# Editing a helical minibinder against pyridoxal phosphate homeostasis protein

This site on pyridoxal phosphate homeostasis protein mixes nonpolar side chains with glutamates, lysines and a polar loop. A binder has to cover the nonpolar surface while replacing the hydrogen bonds that nearby polar groups would otherwise make with water.

Target sequence: MTLEQILEKTKNVRLVAASKYVDASIIEKLFDQGIVEFGENQVQALAQKKENLDEKKLDIKWHFIGTLQSNKINLLIKQKPILWHSCNGIKIAKAMDKRLDYKLNTLLEINSANENSKSGLDPNQAVEEYLQIQEECSNLNLCGVMSIGSHSQDKENIIKSFETTFKIYEILQKHGAKICSMGMSNDFEIAIKCGSNLVRLGSILFKNLK

Starting minibinder, 75 residues: SRSRSRSESRERRRKELLKDIRELLRRLAEQSKSSSSSSSDSSSDRYNDFYFNLALSLLAYFMRRERRREKERRQ

Modelled complex:
Amino acid sequence: MTLEQILEKTKNVRLVAASKYVDASIIEKLFDQGIVEFGENQVQALAQKKENLDEKKLDIKWHFIGTLQSNKINLLIKQKPILWHSCNGIKIAKAMDKRLDYKLNTLLEINSANENSKSGLDPNQAVEEYLQIQEECSNLNLCGVMSIGSHSQDKENIIKSFETTFKIYEILQKHGAKICSMGMSNDFEIAIKCGSNLVRLGSILFKNLK
Amino acid sequence: SRSRSRSESRERRRKELLKDIRELLRRLAEQSKSSSSSSSDSSSDRYNDFYFNLALSLLAYFMRRERRREKERRQ
Repeated sequence: MTLEQILEKTKNVRLVAASKYVDASIIEKLFDQGIVEFGENQVQALAQKKENLDEKKLDIKWHFIGTLQSNKINLLIKQKPILWHSCNGIKIAKAMDKRLDYKLNTLLEINSANENSKSGLDPNQAVEEYLQIQEECSNLNLCGVMSIGSHSQDKENIIKSFETTFKIYEILQKHGAKICSMGMSNDFEIAIKCGSNLVRLGSILFKNLK
Repeated sequence: SRSRSRSESRERRRKELLKDIRELLRRLAEQSKSSSSSSSDSSSDRYNDFYFNLALSLLAYFMRRERRREKERRQ
């Protein structure tokens, strides 16, 4: 799939380039082609790439999309990402909230596939946890949900996991949810059909660069 | 005036929680009606459990907030 085909298929949703395996020079090439939102999985990698690309005066919109360790919170805050995708509960939410001196756009991460990854909230607790964080964490602007989806190759299981995420998002729209972040290189077209409005594309974007 | 504003905010959140619970129960009831008239579809039964479990979660949260409010009122 070419970059032009990817951009056409994602024209009505937000596209975030997942840049964990590429350096700042590849990020610059994608930026020159119109991709301005980039997501990093490790805080230190985000900080290093942001410093490099700021020297080149590229106005990149940084997302954090990986697991956040408590000892990296202050470093992440310093980077002022436009969106934190991976808030997976009240404990990390409070730890972030008490260190913030600005409002941070935040998504609640849901383990929609109920898989052993343990990288998101139980879907049954997602609405409760969202509302509690919204009430108790005034520096977090909860604006949606995120899921990685099923690791299964069975299309039915992939659809079920995205539908679970979307149903939670739909309930939360009256509570400020505007972003449903789901879909990656192998399943983003399915995710869009299931109601995703933000996709996180990595390998599919970078294999076409020269 | 600060305590009055906080009481109004808590009452607004209380009403929002009750609306959420009612909406989940409404969706659960709606799925029961549609299952009686269509061919068997096991995926709709999973959706019934989904809304029920969310409603129970929110009810538990509502009850915890009510207990906290009662304790604060006594003190």

All structures, and all judgments of whether an edit strengthens, weakens or maintains binding, are computed rather than measured. Each variant is built from the parent sequence, the best design up to that point. Residues belong to the binder unless marked as the target's.

## Tyr47 to Phe and Tyr61 to Lys

Tyr47 to Phe with Tyr61 to Lys is predicted to give a far poorer binder than the parent sequence. Both tyrosines sit on helix 2. Tyr47 hydrogen bonds to target Glu163, while Tyr61 lies against target Glu128 and Gln132 and hydrogen bonds to target Glu135. One edit removes a hydroxyl and the other a whole aromatic ring. Either loss could matter, but the variant cannot be placed reliably on the target.

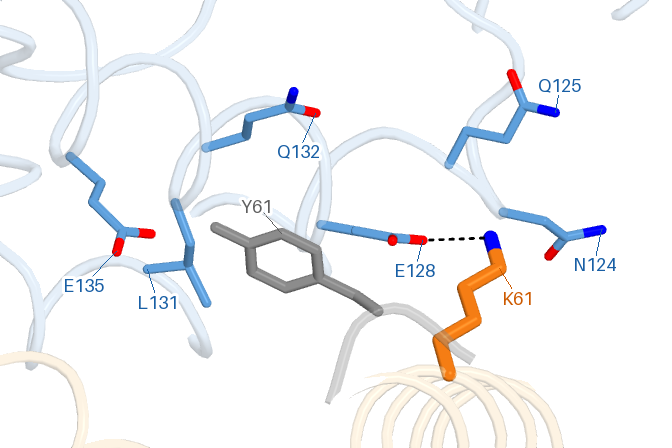
Tyr61 to Lys, with the old side chain in gray, the new one in orange, and target residues including Glu128, Gln132 and Glu135 in blue. Dashes in these pictures mark polar contacts in a single prediction; the text goes by what most predictions agree on, which may be fewer bonds.

## Leu54 to Ala and Tyr61 to Val

The variant with Leu54 to Ala and Tyr61 to Val is expected to associate much less readily than the parent sequence. Leu54, on helix 2, rests on target Asn124 and Val127. Shortening both side chains probably leaves gaps at the interface, though no dependable complex emerges to confirm this.

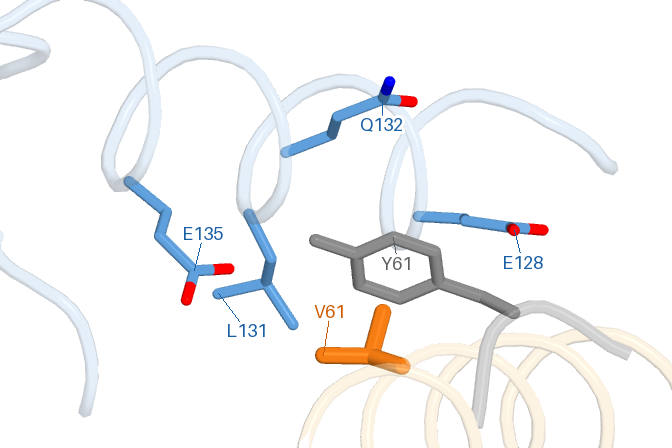
Tyr61 to Val beside target Glu128, Leu131, Gln132 and Glu135.

## Glu23 to Asp and Ser43 to Arg

With Glu23 to Asp and Ser43 to Arg in place, predicted binding is stronger than for the parent sequence. Glu23, on helix 1, only grazes target Lys174, whereas Asp23 forms a salt bridge with it, perhaps because the shorter chain positions the charge better. Position 43, on helix 2, has no lasting target contact before or after, although an indirect effect is possible. Both edits are carried forward.

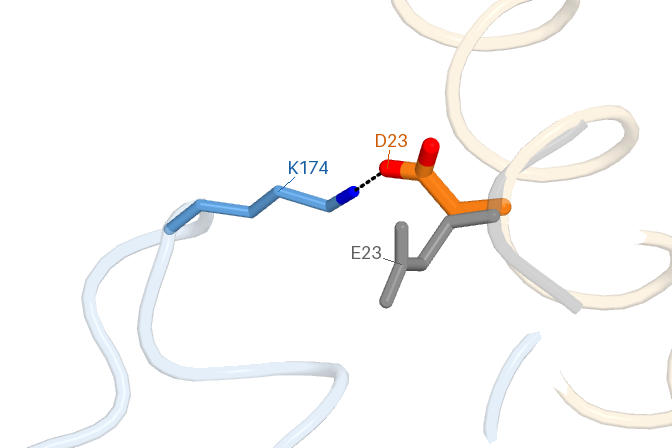
Glu23 to Asp beside target Lys174.

## Arg13 to Asn, Phe50 to Tyr and Tyr61 to Glu

If Arg13 to Asn, Phe50 to Tyr and Tyr61 to Glu are introduced, binding is predicted to weaken sharply. Arg13, on helix 1, pairs with target Glu135, and Phe50, on helix 2, lies against target Lys167 and Ile168. The new contacts are uncertain, but removing a positive charge and adding a negative one near target Glu128 and Glu135 plausibly causes repulsion.

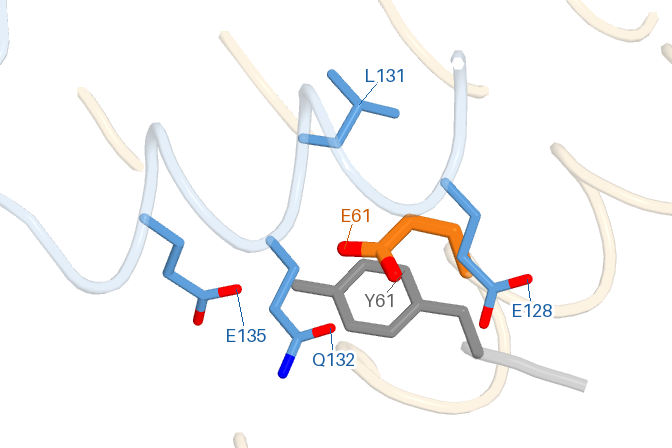
Tyr61 to Glu with target Glu128, Leu131, Gln132 and Glu135.

## Asp23 to Asn and Leu58 to Met

Asp23 to Asn with Leu58 to Met yields a far poorer predicted binder, without a well-defined position on the target. Neutral asparagine cannot keep the salt bridge to target Lys174. On helix 2, flexible methionine may fit less snugly than Leu58 does against target Val127 and Glu128.

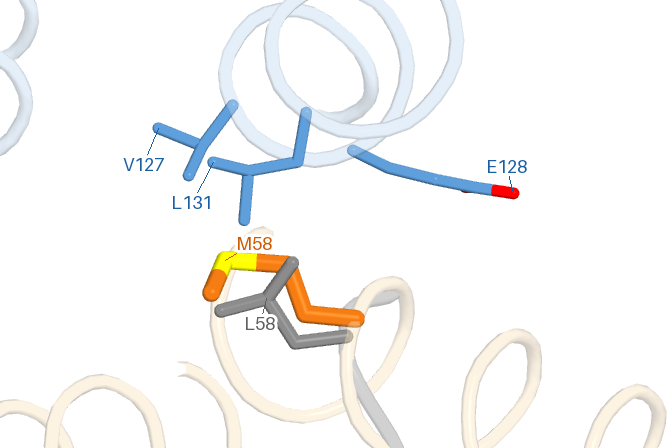
Leu58 to Met, overlaid on the parent complex, near target Val127, Glu128 and Leu131.

## Arg13 to Lys and Arg65 to Asn

The variant with Arg13 to Lys and Arg65 to Asn is computed to associate less readily than the parent sequence. Both arginines form salt bridges with target Glu135, and Arg13 also hydrogen bonds to target Gln134 and the backbone of target Leu131. Lys13 merely brushes the glutamate, Asn65 on helix 2 makes no stable contact, and Tyr61 loses its hydrogen bond. Leaving target Glu135 without these partners may explain the decline.

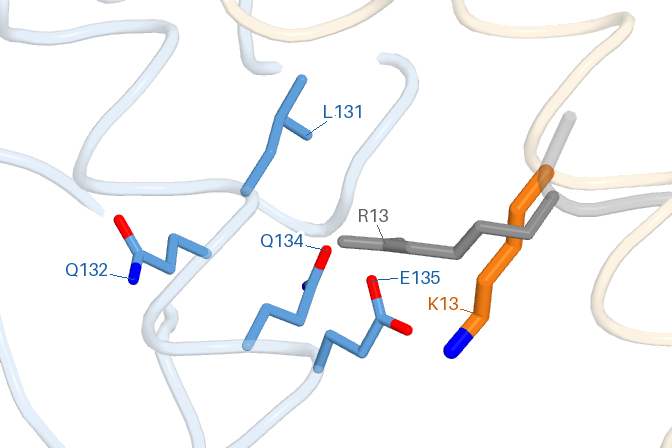
Arg13 to Lys with target Leu131, Gln132, Gln134 and Glu135.

## Arg10 to Tyr, Arg13 to Ala, Glu16 to Lys and Asp20 to Thr

With Arg10 to Tyr, Arg13 to Ala, Glu16 to Lys and Asp20 to Thr on helix 1, modelled binding is stronger than for the parent sequence. Position 10 stays out of steady contact. Ala13 gives up arginine's polar bonds but still touches target Glu135. Where Glu16 hardly reaches the target, Lys16 hydrogen bonds to target Gln134 and leans on target His175. Thr20 keeps aspartate's hydrogen bond to that histidine and trades a salt bridge with target Lys174 for packing against target Leu131.

Elsewhere, Leu17 now meets target Leu131, and Arg27 and Tyr51 meet target Ile171, while Leu58 leaves target Val127. Better nonpolar coverage may outweigh the lost salt bridges, though no single edit can be credited. All four are carried forward.

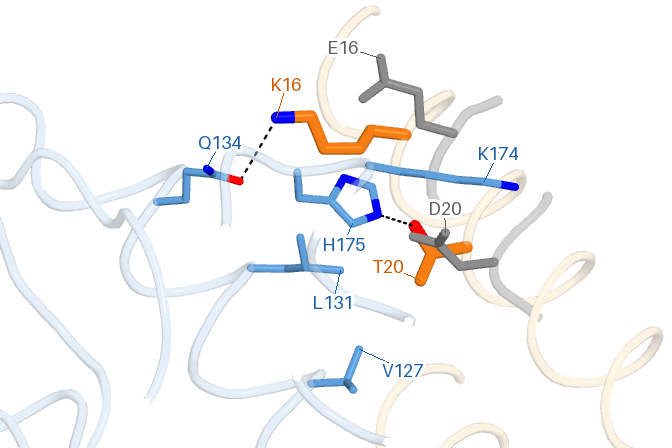
Asp20 to Thr and Glu16 to Lys with target Leu131, Gln134, Lys174 and His175.

## Tyr61 to Arg and Arg64 to Leu

If Tyr61 to Arg and Arg64 to Leu are made on helix 2, binding is expected to weaken. Arg61 takes over Arg64's salt bridge to target Glu128 and reaches target Asn124 and Gln125, while Leu64 finds no steady partner. The binder shifts, bringing Ser9 and Arg12 to target Glu135 but pulling Thr20, Arg27 and Asn53 from their packing partners. The new contacts apparently do not make up for the old.

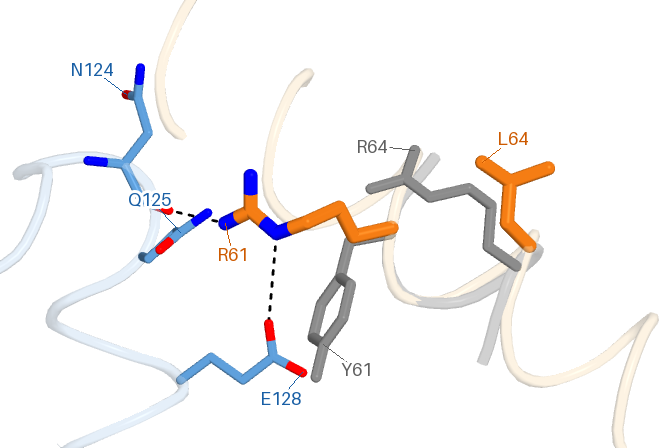
Tyr61 to Arg and Arg64 to Leu near target Asn124, Gln125 and Glu128, with the old binder overlaid on the new complex.

## Thr20 to Ala, Asp41 to Ser and Arg65 to Ile

Thr20 to Ala, Asp41 to Ser and Arg65 to Ile together make a far poorer predicted binder, with no trustworthy bound structure. Alanine cannot keep the hydrogen bond to target His175, nor isoleucine the salt bridge to target Glu135. These losses seem likelier causes than the change at Asp41, a loop residue without stable target contact.

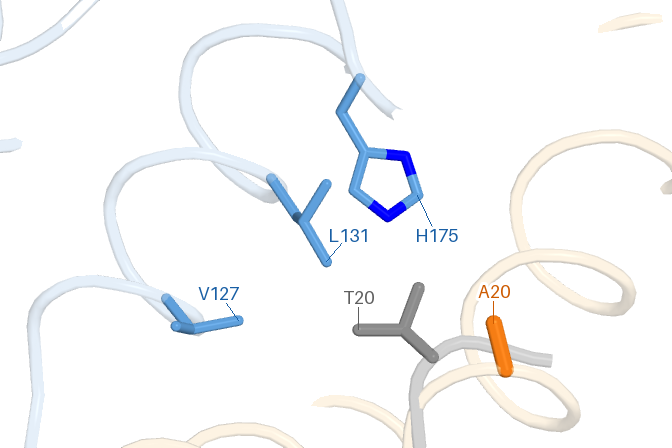
Thr20 to Ala, overlaid on the parent complex, near target Val127, Leu131 and His175.

## Leu17 to Ala, Leu54 to Asn and Arg68 to Lys

The variant with Leu17 to Ala, Leu54 to Asn and Arg68 to Lys is predicted to associate about as readily as the parent sequence. Asn54 retains leucine's packing and adds hydrogen bonds to the backbone of target Pro123, Ala126 and Val127. However, Ala17 on helix 1 no longer reaches target Leu131, Lys68 on helix 2 drops a faint contact with target Glu136, and Tyr61 loses its hydrogen bond. Gains and losses may cancel, and the edits are not kept.

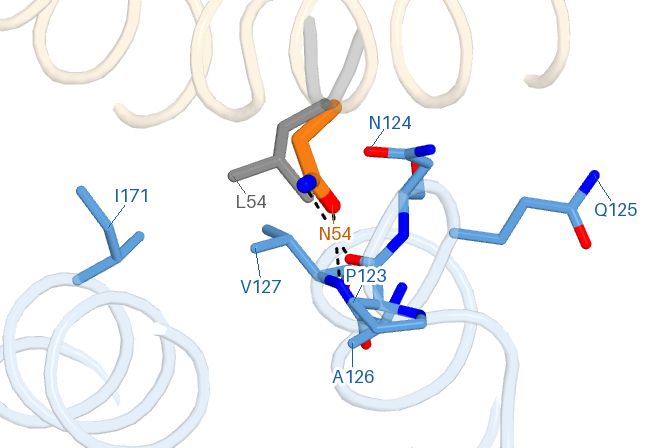
Leu54 to Asn with target Pro123 through Val127 and Ile171.

## Leu17 to Phe, Leu54 to Ile and Ser57 to Leu

With Leu17 to Phe, Leu54 to Ile and Ser57 to Leu in place, computed binding is much weaker, and the binder's placement is unresolved. Leu57, on helix 2, cannot reproduce serine's hydrogen bond to target Glu128. A bulky ring against target Leu131, or altered branching against target Val127, may also fit poorly.

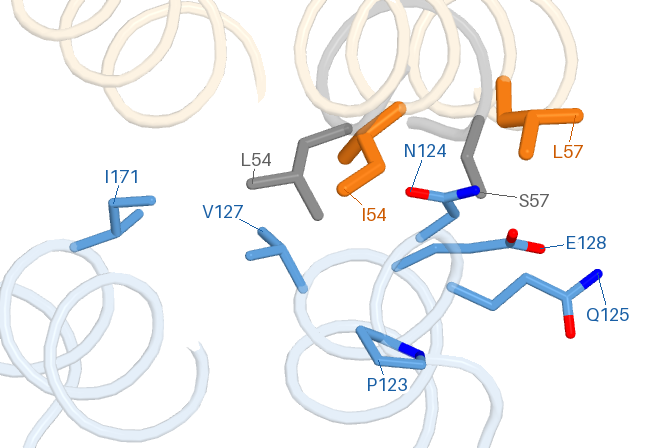
Leu54 to Ile and Ser57 to Leu, overlaid on the parent complex, near target Asn124, Val127 and Glu128.

## Ala13 to Tyr, Leu24 to Phe and Arg26 to Lys

If Ala13 to Tyr, Leu24 to Phe and Arg26 to Lys are introduced on helix 1, binding is predicted to weaken greatly. Ala13 and Leu24 already touch target Glu135 and Ile171, respectively, so rings could crowd the interface, though there is no reliable structure to check. Lys26 preserves a positive charge that sits near target Lys174 in the parent complex.

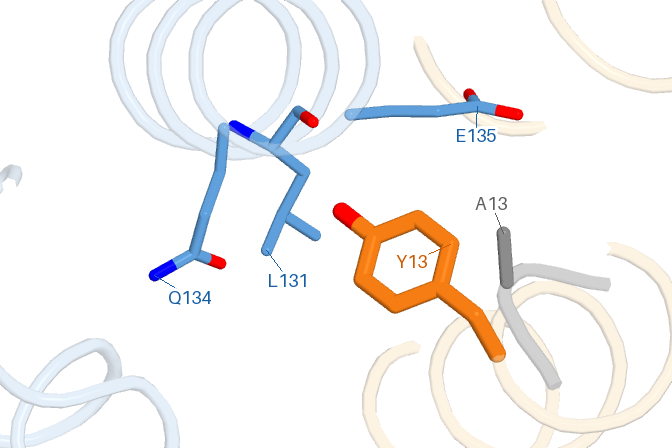
Ala13 to Tyr, overlaid on the parent complex, near target Leu131, Gln134 and Glu135.

## Arg27 to Glu, Phe50 to Ile, Leu54 to Met and Tyr61 to Lys

Arg27 to Glu, Phe50 to Ile, Leu54 to Met and Tyr61 to Lys are expected to give a far poorer binder. The edits alter helix 1's contact with target Ile171 and helix 2's packing against target Ile168, Val127 and Gln132 all at once. Without a credible complex, the cause cannot be narrowed down.

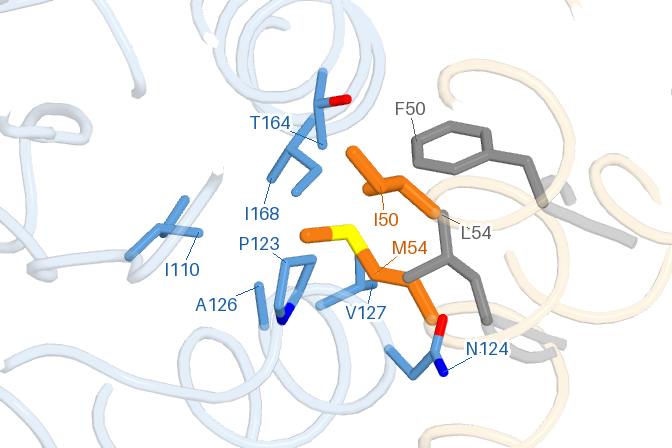
Leu54 to Met and Phe50 to Ile, overlaid on the parent complex, near target Pro123, Val127, Thr164 and Ile168.

## Lys16 to Ser, Tyr61 to Thr and Arg65 to Trp

The variant with Lys16 to Ser, Tyr61 to Thr and Arg65 to Trp is modelled to associate much less readily, in no definite orientation. Serine and threonine are probably too short to reach target Gln134 and Glu135, respectively, and tryptophan lacks the charge for Arg65's salt bridge.

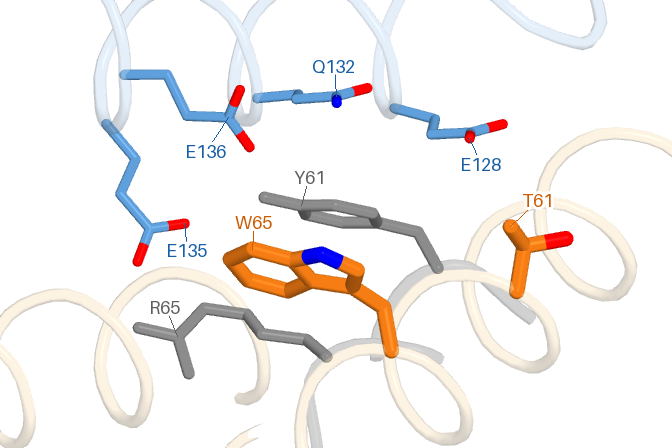
Tyr61 to Thr and Arg65 to Trp, overlaid on the parent complex, near target Glu128, Gln132, Glu135 and Glu136.

## Leu58 to Asn and Tyr61 to Val

With Leu58 to Asn and Tyr61 to Val in place, predicted binding is far weaker, and the new contacts cannot be assigned. Leu58 covers target Glu128 and Leu131, and a polar amide probably suits that nonpolar leucine less well. Valine again removes Tyr61's ring and hydroxyl.

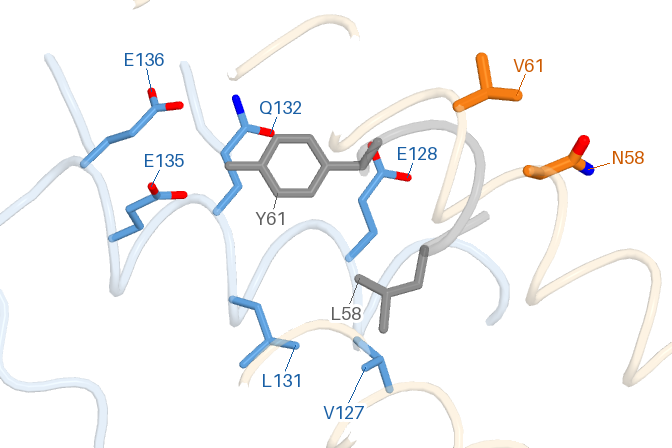
Tyr61 to Val and Leu58 to Asn, overlaid on the parent complex, near target Glu128, Leu131, Gln132 and Glu135.

## Ser5 to Arg, Phe50 to Leu and Leu54 to Asn

If Ser5 to Arg, Phe50 to Leu and Leu54 to Asn are introduced, binding is predicted to improve. Leu50 keeps phenylalanine's contacts with target Lys167 and Ile168 and adds target Pro123 and Thr164. The Asn54 amide again hydrogen bonds to the backbone of target Pro123, Ala126 and Val127, which leucine's side chain cannot do, and Ser57 settles against target Gln125. Position 5, on helix 1, has no lasting contact either way.

Unlike the earlier Asn54 variant, this one retains Leu17 and adds Leu50, so the gain may depend on the combination. All three edits are carried forward.

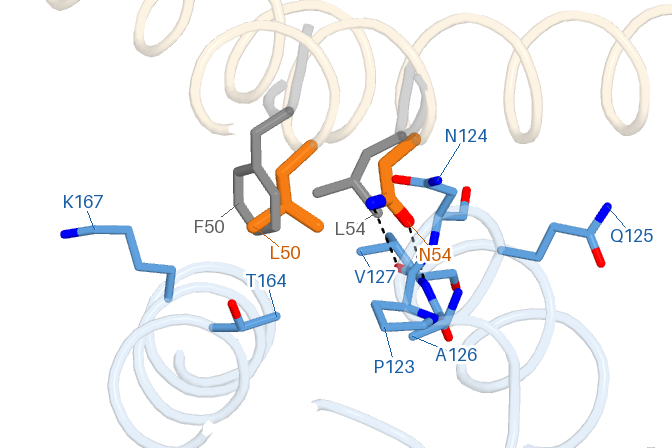
Leu54 to Asn and Phe50 to Leu with target Pro123 through Val127, Thr164 and Lys167.

## Leu17 to Phe, Thr20 to Leu, Asp23 to Glu and Ser57 to Asn

Leu17 to Phe, Thr20 to Leu, Asp23 to Glu and Ser57 to Asn produce a far poorer predicted binder. In the parent complex, Leu17 and Thr20 share target Leu131, Ser57 hydrogen bonds to target Glu128, and Asp23 now only skims target Ile171 and Lys174. The variant moves, and none of the new residues holds a contact. Each is larger than the one it replaces, so crowding is plausible.

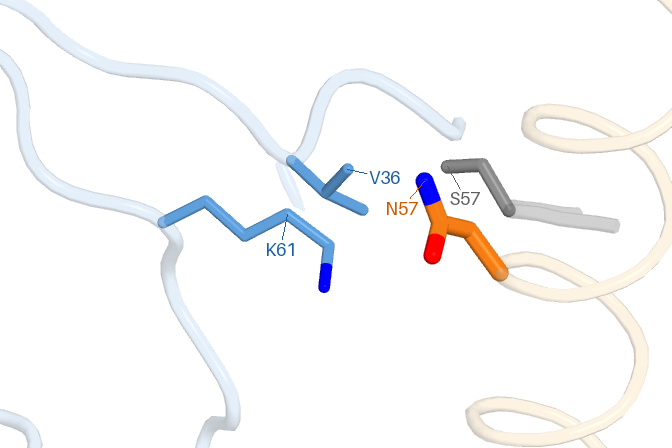
Ser57 to Asn with target Val36 and Lys61, with the old binder overlaid on the new complex.

## The resulting design

The best design combines Ser5 to Arg, Arg10 to Tyr, Arg13 to Ala, Glu16 to Lys, Asp20 to Thr, Glu23 to Asp, Ser43 to Arg, Phe50 to Leu and Leu54 to Asn. It is predicted to bind far better than the starting minibinder, through a confidently modelled interface.

Final sequence: SRSRRRSESYERARKKLLKTIRDLLRRLAEQSKSSSSSSSDSRSDRYNDLYFNNALSLLAYFMRRERRREKERRQ

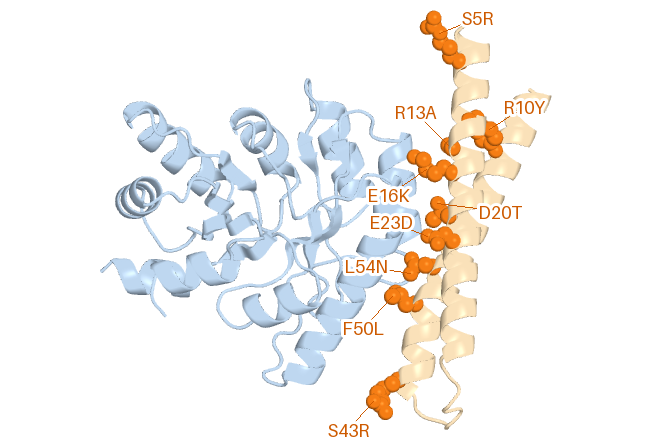
The whole final complex, with the target in pale blue, the binder in pale orange, and side chains that differ from the start as orange spheres.

## What this target wants from a binder

Every variant combines edits, so preferences at single positions are inferences. Over the nonpolar surface, the predictions favor medium-sized aliphatic side chains: Leu17 and Leu58 on target Leu131, Leu24 on target Ile171, and Leu50 on target Pro123 and Ile168. Alongside these, they favor residues that both pack and hydrogen bond: Lys16 and Thr20 around target Gln134 and His175, Ser57 at target Gln125 and Glu128, and Asn54 along the target backbone from Pro123 to Val127.

Target Glu128 and Glu135 are best matched by Tyr61 with positively charged Arg64 and Arg65. Every variant that replaces Tyr61 or Arg65 has weaker predicted binding. Not every salt bridge is needed, since those of Arg13 and Asp20 are given up in a variant that improves.

The predictions argue against adding negative charge near these glutamates, stripping target Glu135 of its partners, placing aromatic rings at binder positions 13, 17 or 24, and enlarging Ser57.